# Fitting a minibinder to a Methanocella glutaredoxin-like protein

An arginine sits on a loop of our target, a YruB-family glutaredoxin-like protein from Methanocella. It offers a partner both a positive charge to pair with and a long side chain to lie against. Facing it is a 71-residue minibinder with three helices.

Target sequence: MKKVKIYSQPTCPDCNNVKAYLDRKGVPYEDINVQEDKKAMEEMVRRYGIRVTPVIIIGDRVMVGFNAPKLNKLLSAED

Starting binder: PGASDRAMREFRAALREVDAEVTPEGEMSDAAMDRFARELKRDAGGKVSLASARNFVALPRDMVREARRRQ

Backbone model:
Amino acid sequence: MKKVKIYSQPTCPDCNNVKAYLDRKGVPYEDINVQEDKKAMEEMVRRYGIRVTPVIIIGDRVMVGFNAPKLNKLLSAED
Amino acid sequence: PGASDRAMREFRAALREVDAEVTPEGEMSDAAMDRFARELKRDAGGKVSLASARNFVALPRDMVREARRRQ
Repeated sequence: MKKVKIYSQPTCPDCNNVKAYLDRKGVPYEDINVQEDKKAMEEMVRRYGIRVTPVIIIGDRVMVGFNAPKLNKLLSAED
Repeated sequence: PGASDRAMREFRAALREVDAEVTPEGEMSDAAMDRFARELKRDAGGKVSLASARNFVALPRDMVREARRRQ
């Protein structure tokens, strides 16, 4: 089973769109709130070099921002 | 050493730029917020909306406010 993580903020429109999309598709994900978790925010920057949300991690793949066609492609890819 | 060191260095530099734009009262002008948001969107390859980028700028602004309250 692929693990999906989302670095997000509750007030972030694009973040909420990603989560709503995954909810509709029935795809489970871990929501990491970078407003409340400063260590997670620094890990996002340090590990991925990205200073804005959403950052979506699917297995070992990284997507920045919400792009439904790309997200579908990454979710359907085998390992 | 590697890409993570550069990314953290750039992040800390961005925090210093934000700190310079936060008033002693803890406020940041709309112009400054928009400028930082446009920079973040550009750095992300245009892949996030300006509204989401602007929402993110509030994070370093609030970090500056909190640090100043410790004084």

Every structure and every shift in binding described here comes from computation, not from measurement.

The arginine is target R51, and binder E10, F11, L40, D43 and F56 gather around it. Nearby, target M41, M44, V45 and V52 supply a hydrophobic surface, while target T11 and D14 form a polar edge. Each step makes one mutation in the best design so far.

## The polar edge and the outskirts of the site

Binder S52, in helix 3, rests against target D14 and hydrogen-bonds to its side chain and backbone. What does S52V do?

Result: Predicted binding is far weaker, and the variant cannot be placed reliably on the target. Valine has no hydroxyl, so it probably leaves the aspartate facing a branched, greasy group with nothing to bond to.

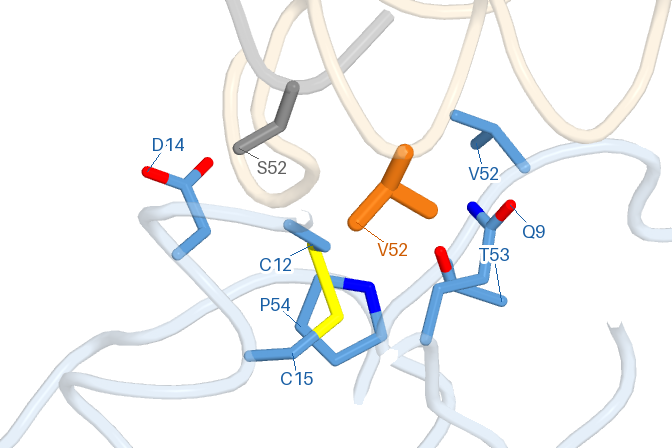
S52V laid onto the earlier design's pose near target C12, D14 and T53, with the old side chain gray, the new one orange and target residues blue. These views use one predicted model apiece and draw its polar contacts as dashes; a bond that most other predictions lack is treated as absent in the text.

Farther along helix 3, binder E66 has no lasting contact with the target. Does shortening it with E66D matter?

Result: Predicted binding is about the same. The aspartate also stays clear of the target, and E66 remains.

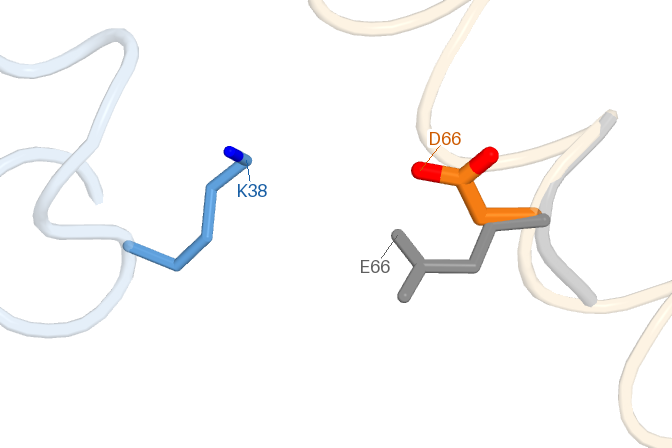
E66D, shown with target K38.

In helix 1, binder S4 leans on target R46. What comes of putting a negative charge there with S4D?

Result: There is little change in predicted binding, so S4 stays. The aspartate touches target R46 but forms no salt bridge, a reminder that neighboring opposite charges need not pair.

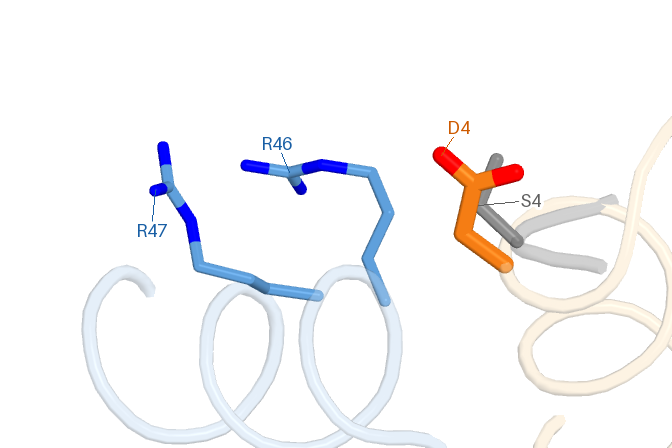
S4D, shown with target R46 and R47.

Binder S49, in the loop before helix 3, hydrogen-bonds to target D14 through both backbone and side chain. How does S49K fare beside that acid?

Result: Predicted binding becomes far weaker, and no dependable arrangement of the complex emerges. Lysine has the complementary charge, but is probably too long to reproduce the serine's close hydrogen bonding.

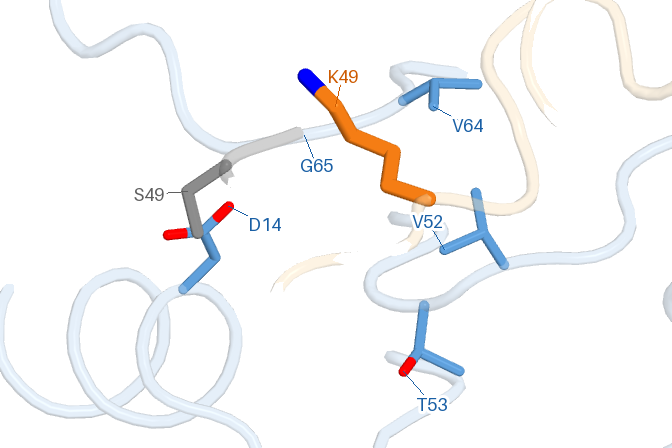
S49K laid onto the earlier design's pose, with target D14, V52 and V64.

Binder E10, in helix 1, makes a backbone hydrogen bond to target R51. What follows from the shorter acid of E10D?

Result: Predicted binding holds about level, and E10 is retained. The aspartate only grazes target R51, which suggests that the lost bond contributes little.

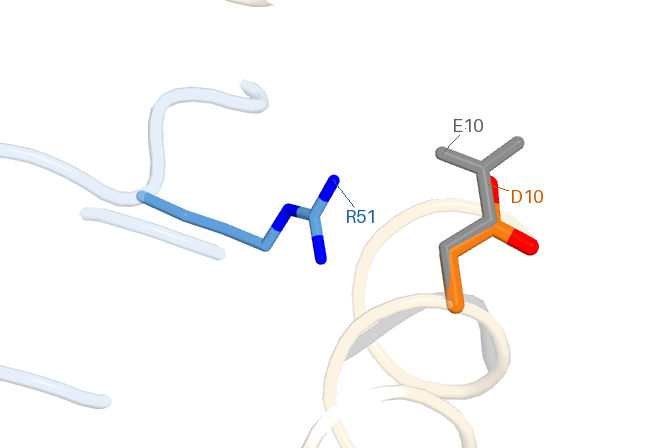
E10D, shown with target R51.

Back at binder E66, which has no steady partner on the target, E66Q removes the charge. Does that make a difference?

Result: Predicted binding is essentially unchanged, and the mutation is set aside. Glutamine finds no partner either, so this position seems to lie outside the working interface.

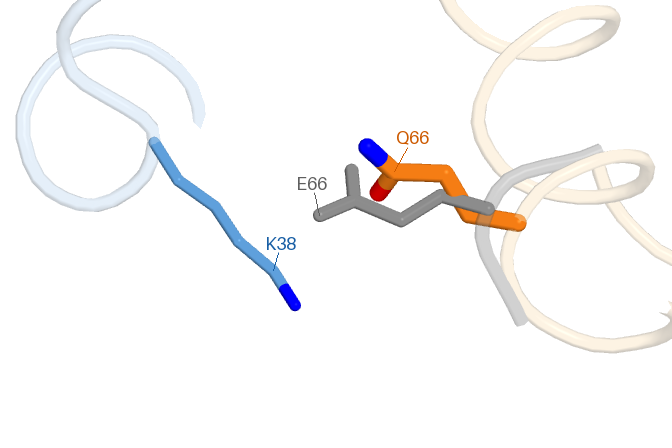
E66Q, shown with target K38.

## Helix 3 and the loop leading into it

Binder M63 lies against target M41. What happens when M63F swaps its flexible chain for a ring?

Result: Predicted binding is weaker. The ring touches target K38 and M41, and binder F56 also gains contact with target M41, so the contacts alone do not explain the loss.

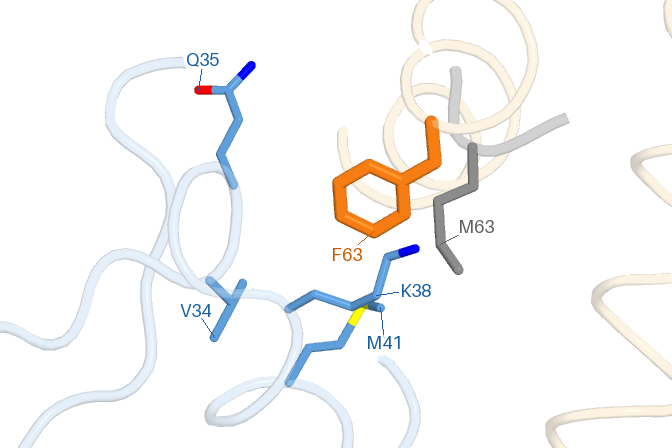
M63F, shown with target V34, Q35, K38 and M41.

Binder N55 hydrogen-bonds to the side chain and backbone of target T11, and sits against target T11 and C12. How does the site respond to N55Y?

Result: The mutation gives weaker predicted binding and leaves the binder's placement uncertain. Tyrosine may be too bulky to present its hydroxyl at such close range.

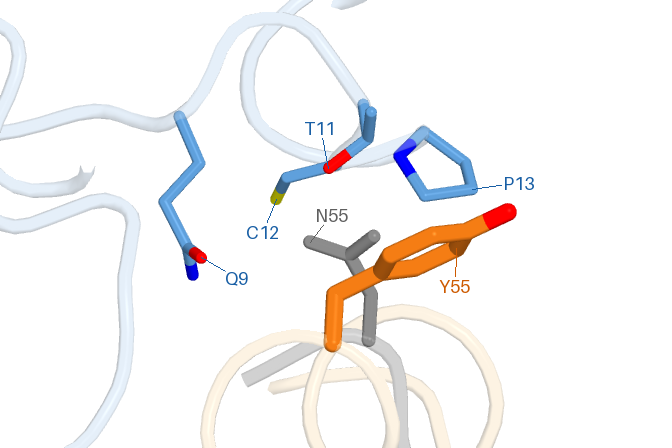
N55Y, shown with target Q9, T11, C12 and P13.

This step returns to binder S49 and its hydrogen bonds with target D14. What does S49E bring?

Result: Predicted binding is far weaker, with no trustworthy pose. Repulsion from target D14 may contribute, but since lysine also does badly, the likelier shared cause is loss of the small serine. The starting binder is still the best design so far.

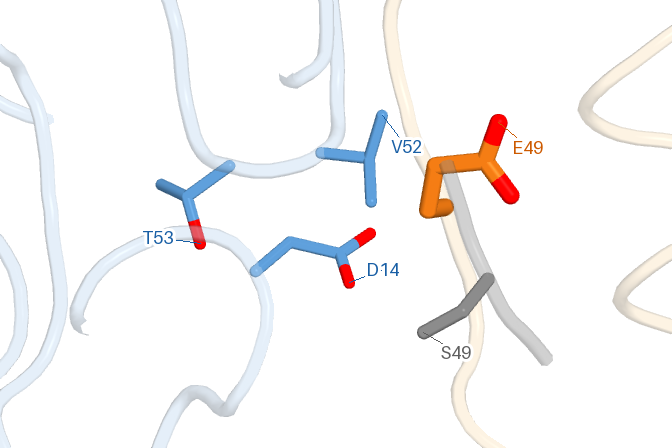
S49E laid onto the earlier design's pose, with target D14, V52 and T53.

## Around the target's R51 and T11

Binder A14, in helix 1, only just reaches target R51. What does the much larger side chain of A14F do?

Result: Predicted binding is stronger, and A14F is carried forward. The ring itself still only brushes target R51, but binder E39 gains a salt bridge to that arginine and binder F56 meets target M41. The benefit may therefore be indirect, through the settling of neighboring side chains.

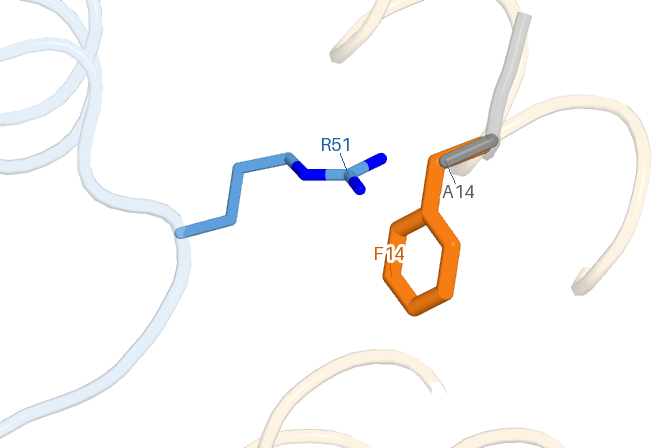
A14F, shown with target R51.

In this design, binder N55 hydrogen-bonds to target T11 and touches target T11 and C12. Where does N55S lead?

Result: Stronger predicted binding brings N55S into the best design so far. Serine bonds to both the backbone and side chain of target T11 and touches target C12. Binder A44, A51 and L59 gain contact with target V52, P13 and Q9, respectively. In exchange, binder E39 loses its salt bridge, and binder M8 and F56 part from target E42 and T53. Given the tyrosine outcome, a small polar residue plausibly lets helix 3 sit more comfortably.

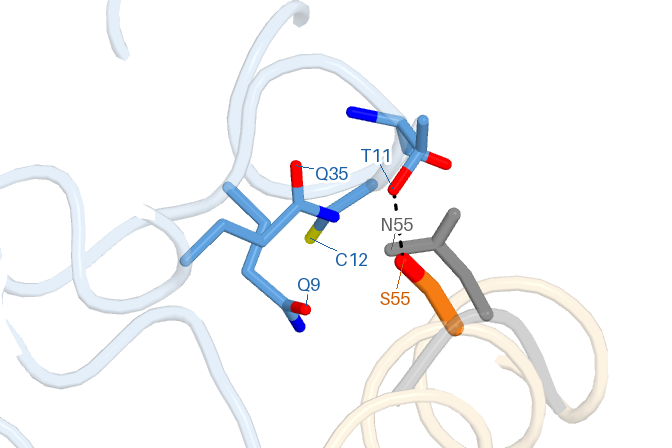
N55S, shown with target Q9, T11, C12 and Q35.

Binder F14 makes only glancing contact with target R51. What if F14Y adds a hydroxyl to the ring?

Result: Predicted binding turns weaker, so F14 stays. Tyrosine barely reaches the arginine either. Binder L40 and F56 gain contact with target V52 and T53, while binder A44 and L59 lose target V52 and Q9. The position may prefer a large, wholly nonpolar group, though these mixed shifts give no clear cause.

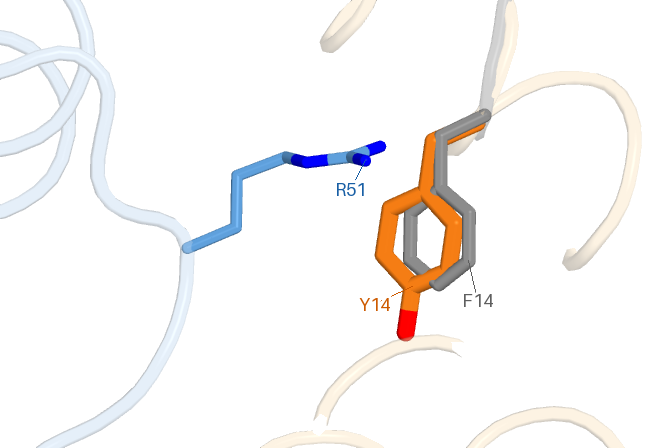
F14Y, shown with target R51.

## The hydrophobic surface and the binder's periphery

Binder P60 sits within helix 3 and makes no consistent contact with the target. What is the effect of P60L?

Result: Predicted binding grows stronger, and P60L joins A14F and N55S. The leucine only skims target M41. Elsewhere, binder E10 makes its backbone hydrogen bond to target R51, binder F14 settles against that arginine, and binder L40 meets target V52. Binder A44, A51 and S55 lose their packing with target V52, P13 and C12. Proline lacks the backbone NH that a helix uses for hydrogen bonding, so leucine may help by making helix 3 more regular.

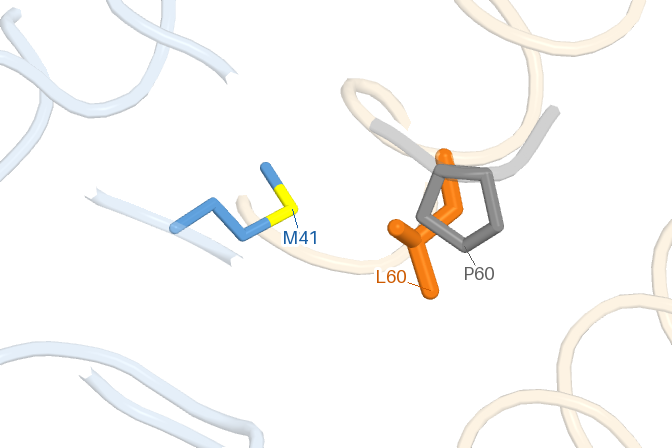
P60L, shown with target M41.

Binder F11 nestles among target M41, V45 and R51. How does a hydroxyl fare on this ring, in F11Y?

Result: Predicted binding stays much the same, and F11 is kept. Tyrosine holds on to target V45 and R51 but leaves M41, so either ring appears to serve.

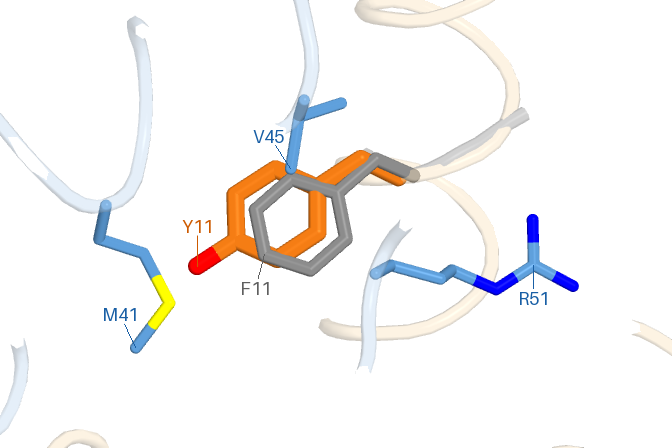
F11Y, shown with target M41, V45 and R51.

Binder D30, in helix 2, has no steady contact with the target. Does lengthening it with D30E change anything?

Result: No real difference appears in predicted binding, presumably because glutamate is also out of reach. D30 remains.

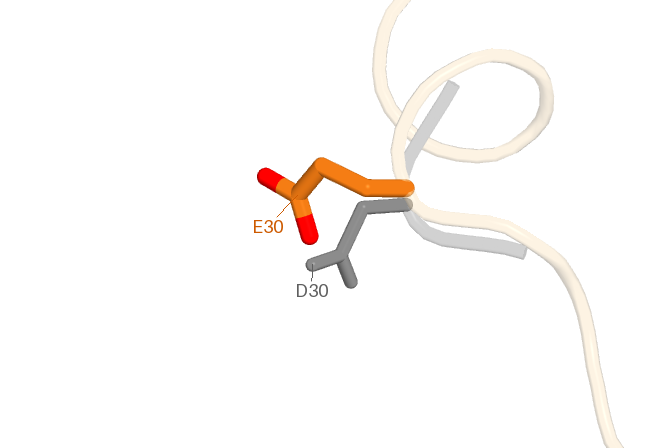
D30E, with no target residue close enough to be drawn.

Binder A7 now lightly touches target V45 and G49. What does A7S do there?

Result: Predicted binding is comparable, and A7 stays. Serine rests more fully on target V45, but a polar group probably gains little from that hydrophobic neighbor.

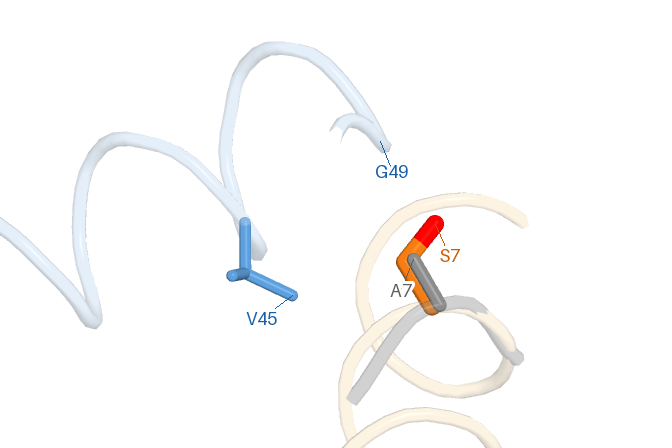
A7S, shown with target V45 and G49.

Binder A58, in helix 3, has no regular partner on the target. What happens when A58E adds length and charge?

Result: Predicted binding is about level, and the mutation is not adopted. Glutamate makes no stable contact of its own. Binder S55 gains backbone and side-chain hydrogen bonds to target Q9, with no evident benefit.

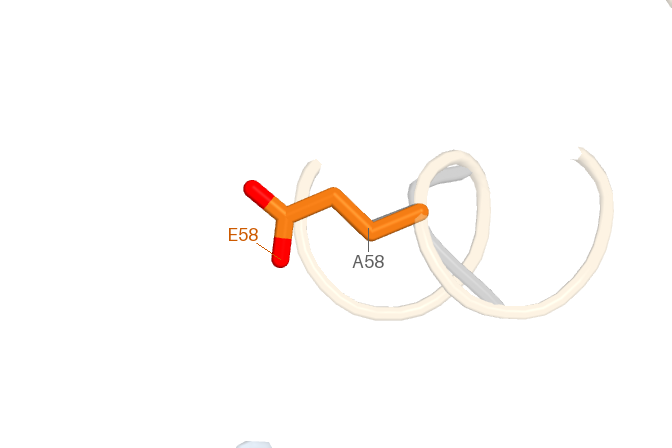
A58E, with no target residue near enough to be shown.

## The whole interface

The best design overall carries A14F, N55S and P60L. Its predicted binding is far stronger than that of the starting binder, and its interface is modelled with confidence.

Final binder: PGASDRAMREFRAFLREVDAEVTPEGEMSDAAMDRFARELKRDAGGKVSLASARSFVALLRDMVREARRRQ

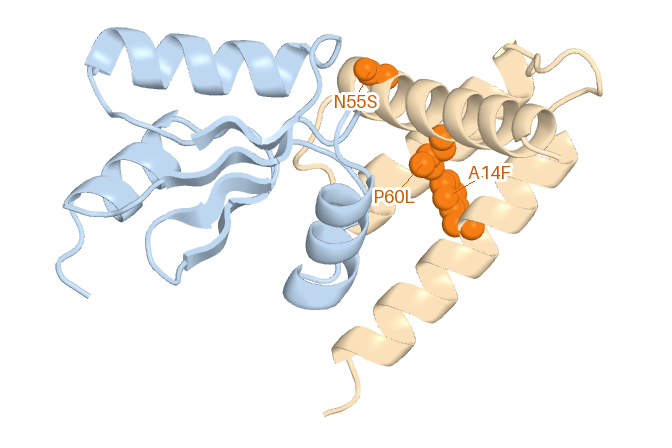
The final complex, with the target pale blue, the binder pale orange and the side chains that differ from the start as orange spheres.

What, then, does this target want? At the polar edge, the predictions favor small hydroxyl side chains: binder S49 and S52 against target D14, and binder S55 against target T11.

Around target R51, the favored design combines acids with nonpolar bulk. Binder E39 and D43 form salt bridges in the final model, while binder F11, F14, L40 and F56 lie against the arginine. Binder position 11 accepts phenylalanine or tyrosine, but position 14 prefers phenylalanine to both alanine and tyrosine.

Across the hydrophobic surface, binder F56 spans target M41, M44, V52 and T53, supported by binder M8, V48, L59 and M63. Of these, only M63 is varied in the steps, so the roles of the rest, like those of the salt bridges, are inferred from the model. Acidic or polar swaps at binder positions 4, 7, 10, 30, 58 and 66 make little predicted difference.

The predictions favor leucine over proline at binder position 60, inside helix 3, and methionine over phenylalanine at 63. They argue against tyrosine at 55 and, most strongly, against giving up the serines that face target D14, whether for valine at binder position 52 or for a long side chain of either charge at 49.